# Substitutions in a minibinder against a Fictibacillus zinc finger protein

The target was a treble clef zinc finger domain-containing protein from Fictibacillus.

Target sequence: MKQMLLPSKLLSQWHPTKNKGIEPGQTSFGSYEYIWWVCSKGHEWGSTIRERYKKNLECSDCVREERALKRSYQFEEVKSETLAVADPELSQQWHPSRNYNLSVTDVDSQEDWPRRWWMCKRGHEWEETVKNRIHNPKSVCVYCSDKKAYEKNCLATVHPELIKEWSTINNEITPQEVVYNSNEEVAWVCEKGHVWREKIRKRIKNKSRCPECTKIEQSLYMMYPEIAAEWHPDRNGTMFGVHKTPKDVSVTSYNNVWWICKNCGEEYTARVKDRVKGVGCQSCSNK

Starting binder sequence: MSREFYDLVYEILDEYGYSEKQKSRLFRNLMRFLKKLGMGKNSSREEVRRVIELFLRFLKEKQ

A model of the two together, with the target as the first chain:
């Protein structure tokens, strides 16, 4: 005779420890034997297999909880206005073809999911919930408001002069992917290869140039090259583990640094500002 | 509720063949019911489906 199998639900609810000596395959569906059961919520009860199989006896705690939930739950009747009634002006931006067959008369003004498609007067398309469109005054076309980049408002189009200094290597995004006035901090590179990071909006506002080039233009190196040529190559690079050069120093610096006189070879210290004022090698000035 | 959870619920309703209009109509009450029963982003798909089936049964019985 073929072995009868308990339904999978009853098998899954067979108590693992309270039925010692009784296995699921050792009983018949008509058995009056008292079996311990456990539901997925951990409620335990006893009943016969006959009661479970023929009377569909279930966990009484779960049944009671479900009945209580049903009695206490009130379905909120949807009485709110449609989008068409609630905001006729906004309804003009309802996307004509990307909202399935739904119209502005089919959707609840309080709908907070899913996002629906909109189209502005300029033809831009975007997604947003009906509720947010109605109740959030900042919920507008993301392209017309310059929140999202497209061909006409991207950095590459509005400020093409800055593209020469866009660091392709150090940026994951392109000038076409950012709005012209973005708050995004990006990497720039000048024609001399100096790299720096600066927010797009800040760079445009301040008309920033490469900070390293600016520092060099105002440096001892650029303004007094003959004095800079006497900068000691080996004795000025140890402060804080950073090698200092004449490009790193302002002509007004009070830093006392090492020099090599090109006339006599003498090594000496002097402040940068004093060198600029004409203080030089003492050995040469005494002869 | 997370966006991922909302998408899950919407996908399950699709499995039952509800139109977009039907889903739009019932979604608010369904999400309130799911929240009342502790469903969220950490709930398994099977748990969420079972609760949705319970909600749909209640809805049919009250209409």
């Amino acid at each position: 005779m073929k072995q009868m199998l308990l339904p999978s639900k009853l098998l899954s609810q067979w108590h693992p420890t309270k039925n010692k000596g009784i296995e699921p395959g050792q009983t018949s569906f008509g058995s009056y034997e008292y079996i311990w059961w456990v539901c997925s919520k951990g409620h335990e009860w006893g009943s016969t297999i006959r009661e479970r199989y023929k009377k569909n006896l279930e966990c009484s705690d779960c049944v009671r909880e479900e009945r209580a939930l049903k009695r206490s739950y009130q379905f909120e009747e949807v009485k709110s206005e449609t989008l068409a009634v609630a905001d006729p002006e906004l309804s003009q931006q309802w996307h004509p073809s990307r909202n399935y067959n739904l119209s502005v008369t089919d959707v609840d003004s309080q709908e907070d999911w899913p996002r629906r498609w909109w189209m502005c007067k300029r033809g831009h398309e975007w997604e947003e919930t009906v509720k947010n469109r109605i109740h959030n005054p900042k919920s507008v076309c993301v392209y017309c408001s310059d929140k999202k980049a497209y061909e006409k408002n991207c950095l590459a189009t509005v400020h093409p002069e800055l593209i020469k200094e866009w660091s392709t290597i150090n940026n994951e995004i392109t000038p076409q992917e950012v709005v012209y006035n973005s708050n995004e901090e990006v990497a720039w590179v000048c024609e001399k290869g100096h790299v720096w990071r600066e927010k797009i909006r800040k760079r445009i506002k301040n008309k920033s140039r490469c900070p390293e080039c600016t520092k060099i233009e105002q440096s001892l190196y650029m303004m007094y090259p003959e004095i800079a040529a006497e900068w000691h190559p080996d004795r000025n690079g140890t402060m804080f583990g950073v090698h200092k050069t004449p490009k790193d120093v302002s002509v007004t610096s009070y830093n006392n640094v090492w020099w090599i006189c090109k006339n006599c070879g003498e090594e000496y210290t002097a402040r940068v500002k004093d060198r600029v004022k004409g203080v030089g090698c003492q050995s040469c000035s005494n002869k | 509720m997370s966006r991922e959870f909302y998408d899950l619920v919407y996908e399950i309703l699709d499995e039952y063949g509800y139109s977009e209009k039907q889903k739009s109509r019932l979604f608010r009450n369904l999400m309130r019911f799911l929240k009342k029963l502790g469903m969220g982003k950490n709930s398994s798909r099977e748990e969420v489906r079972r609760v949705i089936e319970l909600f749909l049964r209640f809805l049919k019985e009250k209409q």

All structures and outcomes described here were computed, and none was measured in an experiment.

## 1. Y6M, E20M and R32Y

The model suggested that the binder substitutions Y6M, E20M and R32Y left affinity lower than before. In the starting binder, Y6 lay against target W113, E20 touched target Y100 and paired with R116, and R32 paired with target E76. The variant could not be placed reliably, so its contacts were unknown. Removing two salt bridges may have hurt, but no single substitution could be blamed. The starting design remained the reference, the best design so far and the basis for the next variant.

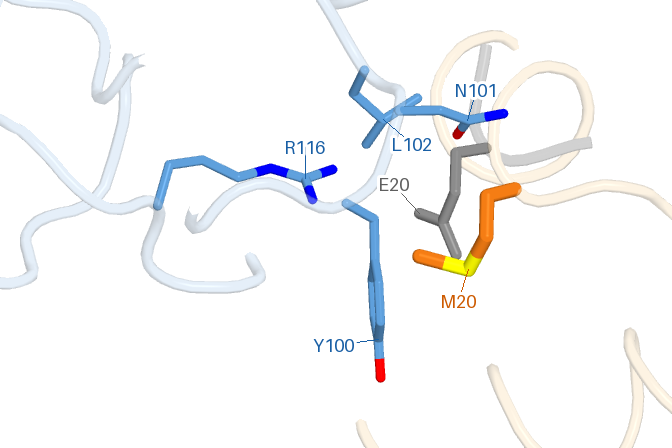
Binder E20M is shown with target Y100, L102 and R116, with the old side chain in gray, the new one in orange and target residues in blue. Only one of the repeated predictions is pictured each time, with dashes for its possible hydrogen bonds; the description keeps to bonds found in a majority of the models.

## 2. Y6K

Predicted binding strength for the Y6K variant was higher than for the reference. Lysine preserved the tyrosine's packing against target W113 and added a salt bridge to target D112, while binder D7 gained a hydrogen bond to W113. Lysine probably suited this site because its methylene groups can rest on an aromatic ring while its charged tip reaches a carboxylate. This variant became the reference.

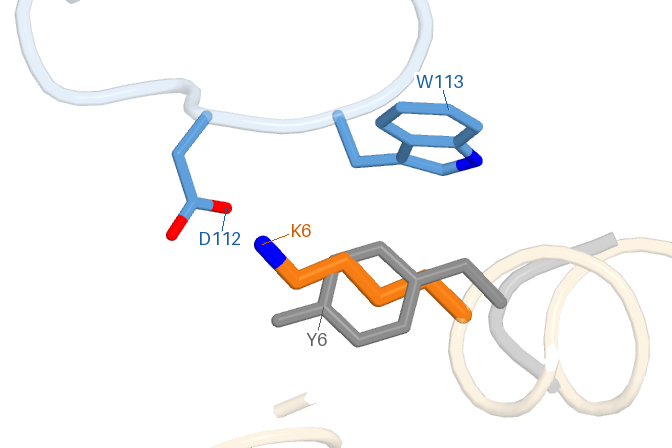
Binder Y6K is shown with target D112 and W113.

## 3. K21P and K62E

With K21P and K62E, the binder's modelled hold on the target was looser. Binder K21, in helix 2, had touched target L102 and formed a salt bridge with D106, whereas proline scarcely reached either. In helix 3, E62 settled against target F75, which K62 had only grazed. The lost charge pair and proline's tendency to disturb helices made K21P the likelier cause, although it was not tested alone. Neither substitution was kept.

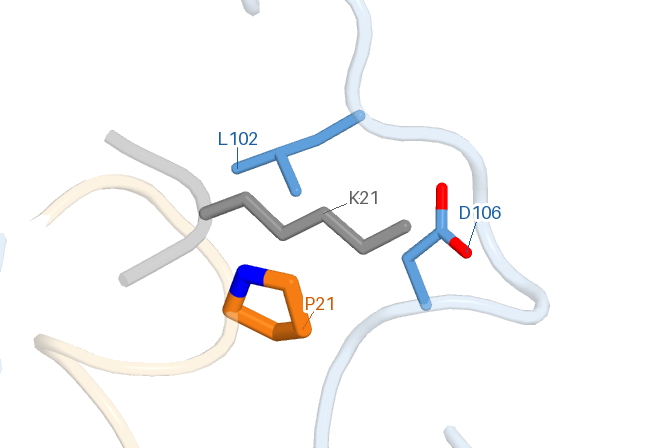
Binder K21P is shown with target L102 and D106.

## 4. L37M

For L37M, the predicted consequence was that binding held about level. Methionine lay against target L69 as leucine had, and binder R28 picked up a contact with target V78. One hydrophobic side chain apparently served as well as the other, and the reference stayed unchanged.

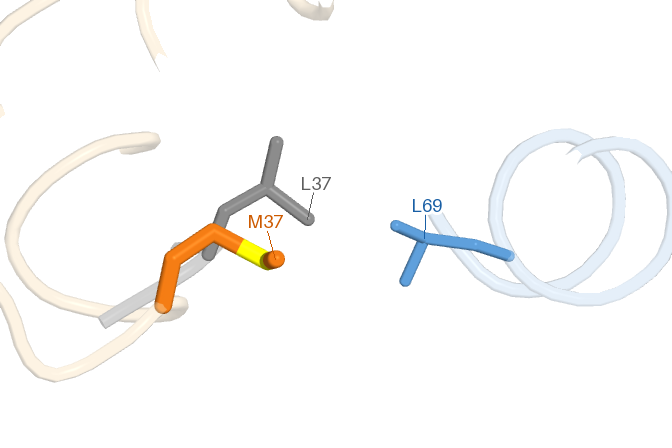
Binder L37M is shown with target L69.

## 5. L26N and F58L

Taken as a whole, the variant with L26N and F58L was expected to bind about as tightly as the reference. Binder position 26 made no lasting target contact with either side chain. In helix 3, F58 had covered target L69 and K70, while the smaller leucine reached only K70, and binder R28 again gained target V78. The full reach of the aromatic ring seemed dispensable here. The pair was not carried forward.

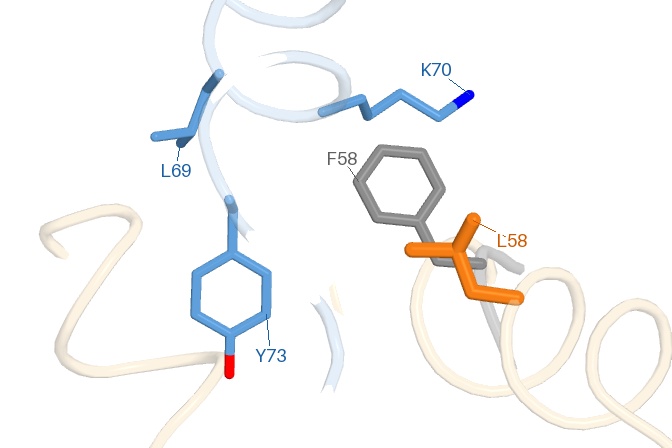
Binder F58L is shown with target L69, K70 and Y73.

## 6. K6Y and R49K

The model suggested that K6Y with R49K lowered affinity. Restoring tyrosine kept the packing against target W113 but removed the salt bridge to D112, and binder F55 lost touch with target Y73. Binder position 49 had no stable target contact before or after. The result supported the inference that a positive charge mattered at position 6, and the reference was retained.

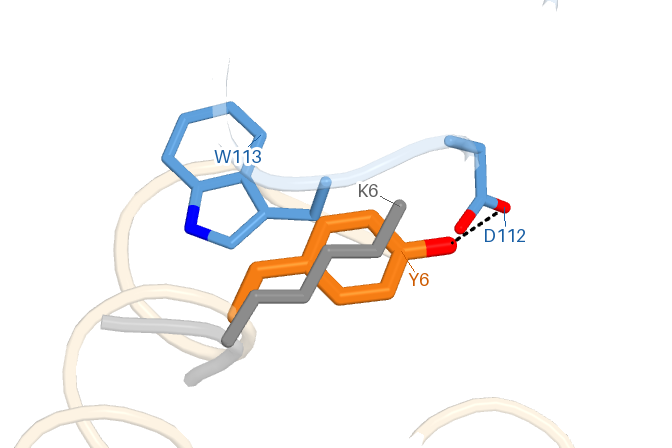
Binder K6Y is shown with target D112 and W113.

## 7. K21R and L54M

Computed binding strength for the variant with K21R and L54M seemed level with the reference. Arginine left the lysine's partners, target L102 and D106, to pair with D108, touch T82 and hydrogen-bond to the S80 backbone. Binder M54 rested on target E66, which leucine had hardly reached.

Meanwhile, binder R28 lost its own salt bridge to target D108, binder S24 its hydrogen bond to target E111, and binder E20 its contact with target Y100. Gains and losses may have cancelled, and neither substitution was adopted.

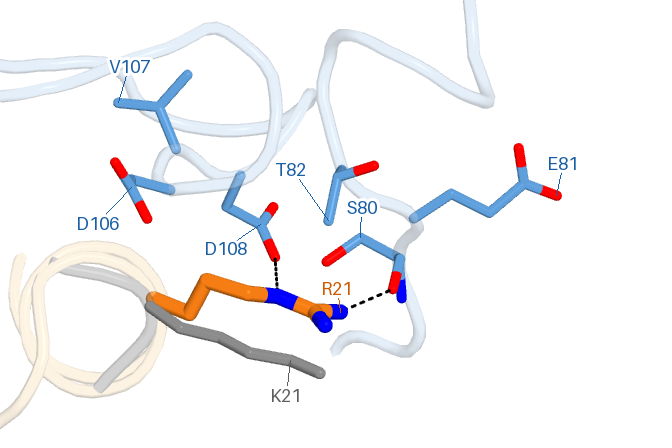
Binder K21R is shown with target S80, T82, D106 and D108, with the old binder superimposed on the new pose.

## 8. K6M and F58L

The substitutions were K6M and F58L, and their predicted effect was a looser hold. Binder M6 still lay against target W113 but could not pair with D112. Binder L58 touched target K70 and F75 in place of L69 and K70. Since F58L had been tolerated in variant 5, the missing charge at position 6 was the more plausible cause. The reference did not change.

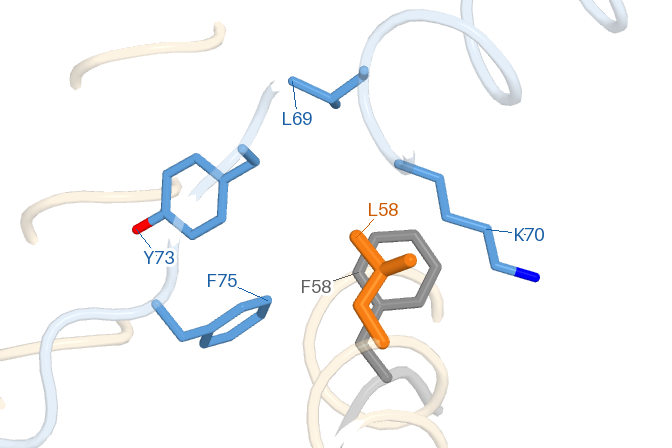
Binder F58L is shown with target L69, K70, Y73 and F75.

## 9. L30A, L37M and L54I

When L30A, L37M and L54I were combined, predicted binding improved. Binder I54 packed against target L69, which L54 had only brushed, and position 37 moved from target L69 to A68. Position 30 made no steady contact in either form. Elsewhere, binder R28 reached target V78, binder N29 hydrogen-bonded to the V78 backbone, and binder R32 met target F75. Losses included the salt bridge from binder E20 to target R116.

L37M alone had been neutral, so the gain presumably required at least one of its companions, perhaps through a repacking of helices 2 and 3. All three entered the new reference.

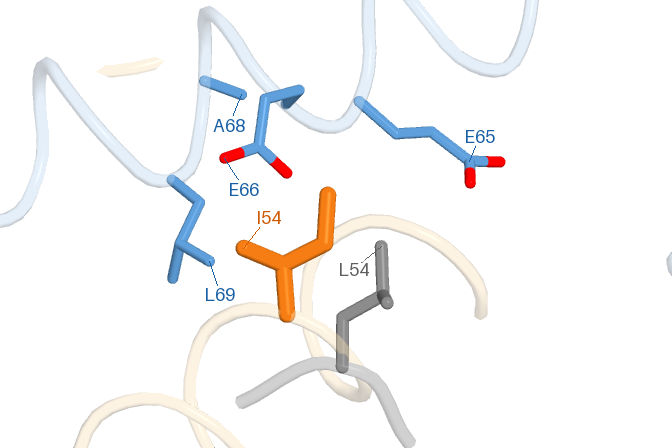
Binder L54I is shown with target E65, E66, A68 and L69.

## 10. S24E and F27I

The variant with S24E and F27I was expected to bind far less tightly than the reference. Binder S24 had hydrogen-bonded to target E111, and binder F27 had rested against target W113. No dependable pose emerged for the variant, so any explanation was tentative. Glutamate may have been repelled by E111, and the shorter, branched isoleucine may have covered the tryptophan poorly. Both were discarded.

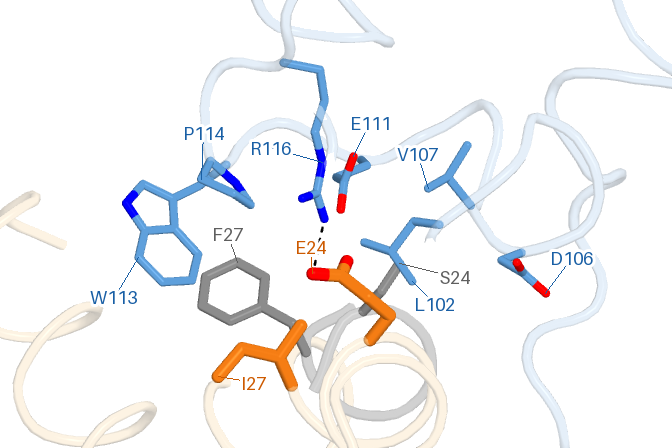
Binder S24E and F27I are shown with target residues including E111, W113, P114 and R116.

## 11. R3P and F58L

The model suggested that R3P with F58L left affinity lower than before. Proline kept the arginine's contact with target W113. Binder F58, which in this reference lay against target S72 and F75, gave way to a leucine touching K70. Target F75 lost binder R32 and F33 but gained L59 and K62. These exchanges did not clearly explain the decline, and the reference was retained.

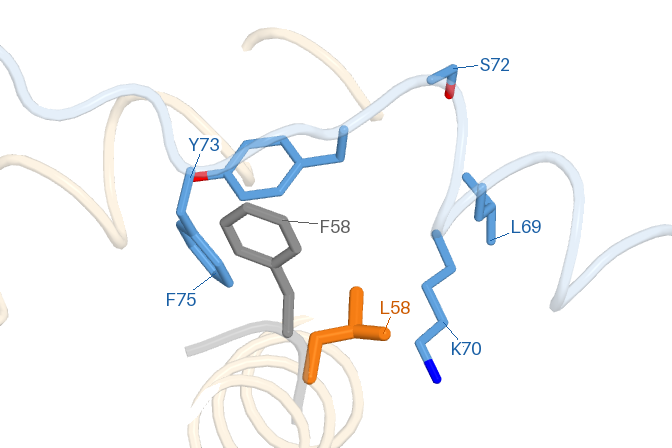
Binder F58L is shown with target K70, S72 and F75.

## 12. K36A and V51N

Predicted binding strength for the variant with K36A and V51N exceeded that of the reference. Binder K36 had only skimmed target R71, Q74 and F75, whereas alanine sat against Y73. Binder M37 also reached Y73, and binder E20 regained its salt bridge to target R116. Target F75 gained binder N29 but lost R32 and F58.

Replacing a long, positive side chain near an arginine with a methyl group may have let helix 2 fit more snugly. Position 51 had no persistent target contact, although an indirect contribution remained possible. Both substitutions were carried forward.

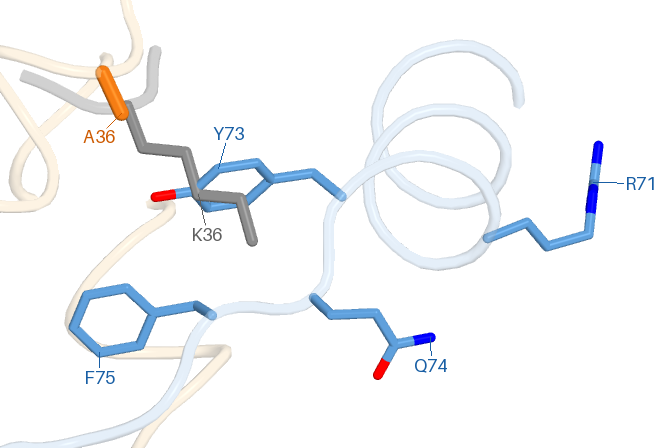
Binder K36A is shown with target R71, Y73, Q74 and F75.

## 13. F27L and M37F

With F27L and M37F, the modelled hold on the target loosened. Binder L27 still touched target W113, but F37 lay against target A68 and R71 instead of the methionine's L69 and Y73. The binder shifted, parting its F33 from target Y73 and its E20 from target R116. The rigid ring at position 37 may have fitted poorly, or leucine may have been a weaker partner for the tryptophan. Neither was kept.

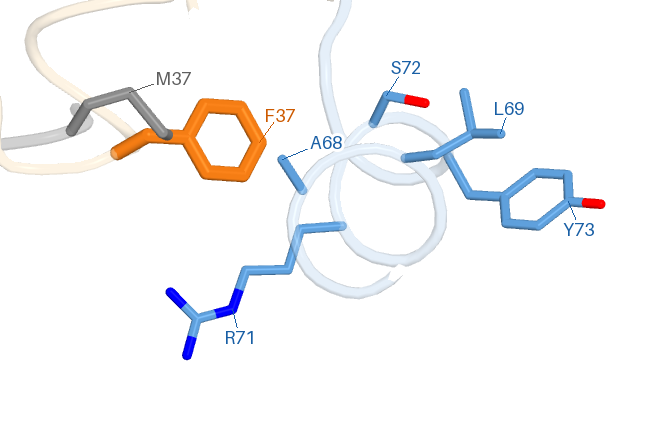
Binder M37F is shown with target A68, L69, R71 and Y73.

## 14. R32I and F33M

For R32I with F33M, the computed consequence was much weaker binding. Isoleucine retained contact with target V78 but could not reproduce the arginine's hydrogen bond to the target E76 backbone. Methionine kept target F75 but exchanged Y73 for S72. The binder moved, and its A36 and M37 also lost Y73. Together these changes probably unseated this end of helix 2, and the reference stood.

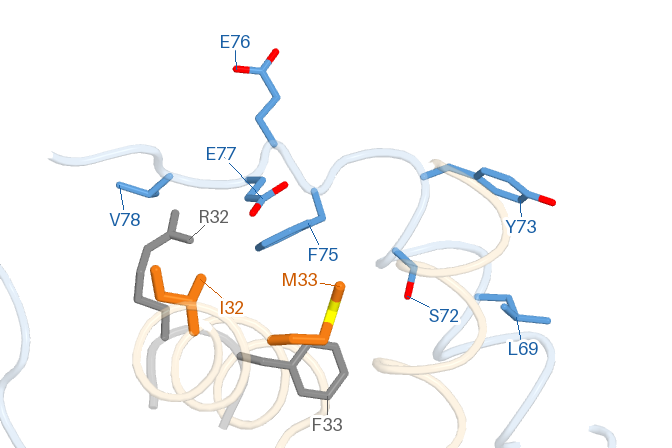
Binder R32I and F33M are shown with target S72, Y73, F75, E76 and V78.

## 15. Y10M, R28H and A36L

Taken together, Y10M, R28H and A36L were expected to make binding far less tight. Binder R28 had paired with target D108, hydrogen-bonded to S80 and touched V78 and Q110, while the shorter, mostly neutral histidine only hydrogen-bonded to target E76. Binder M10 kept target P114, and binder L36 touched target L69 as well as Y73.

Binder K6 also lost its salt bridge to target D112, and binder N29 its hydrogen bond to the target V78 backbone. Losing the arginine's network was a plausible cause, although its effect was not isolated. None of the three was adopted.

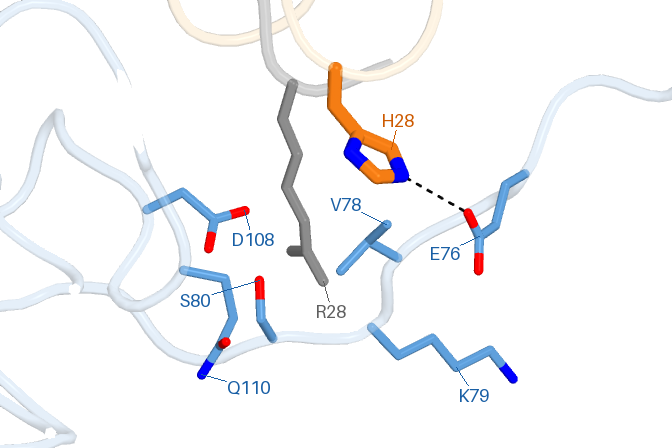
Binder R28H is shown with target E76, V78, S80, D108 and Q110.

## 16. E20Y and R32K

The model suggested that E20Y with R32K left affinity far lower than before. Tyrosine lay against target Y100 and L102 but gave up the glutamate's salt bridge to R116. Lysine kept target V78 but lost the hydrogen bond to the E76 backbone, and binder F33 parted from target F75. Variant 9 had improved without the R116 bridge, which hinted that the arginine's guanidinium group mattered at position 32, though the two effects could not be separated. The reference was retained.

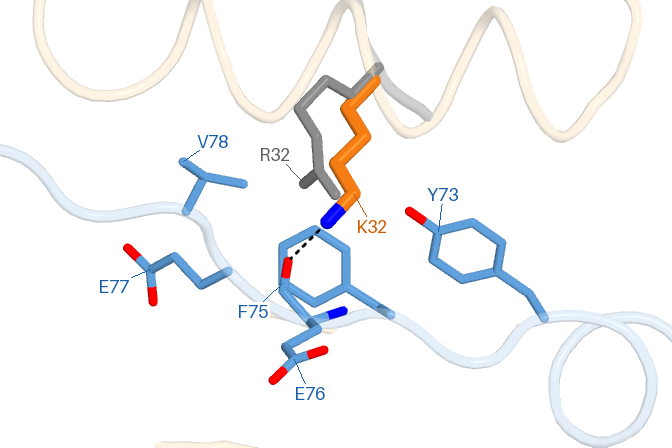
Binder R32K is shown with target F75, E76 and V78.

## The final design

The best design was variant 12, which carried Y6K, L30A, K36A, L37M, V51N and L54I. It was predicted to bind far better than the starting design, with moderate confidence in the modelled interface.

Final binder sequence: MSREFKDLVYEILDEYGYSEKQKSRLFRNAMRFLKAMGMGKNSSREEVRRNIEIFLRFLKEKQ

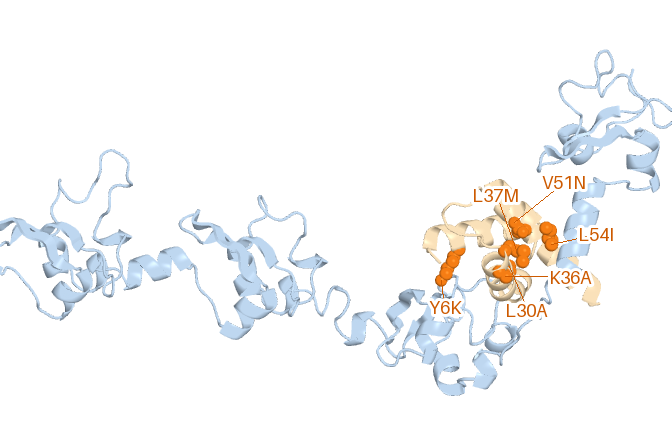
The final complex is shown with the target in pale blue, the binder in pale orange and the side chains that differ from the start as orange spheres.

## What the target wanted from a binder

In helix 1, the predictions favored lysine at position 6, where it both covered target W113 and paired with D112. This was the only gain traced to a single substitution. Binder R3, D7 and, from helix 2, F27 also surrounded the tryptophan.

Along helix 2, the favored design matched charges, pairing binder E20, K21 and R28 with target R116, D106 and D108, respectively. A small, neutral S24 hydrogen-bonded to target E111, and binder N29 and R32 bonded to the target backbone. Against target L69, Y73 and F75, the predictions favored an aromatic residue at binder position 33, a small one at 36 and a flexible hydrophobic one at 37. Helix 3 added packing through I54, F55 and F58, and salt bridges through R57, E61 and K62.

The predictions argued against removing the charge at position 6 or replacing R28 or R32, even with lysine at 32. They also disfavored uncharged side chains at 20, proline at 3 or 21, an acid at 24, loss of the rings at 27 and 33, and added bulk at 36 or 37. Most of these cautions came from combined substitutions, so they applied more firmly to those combinations than to any one position.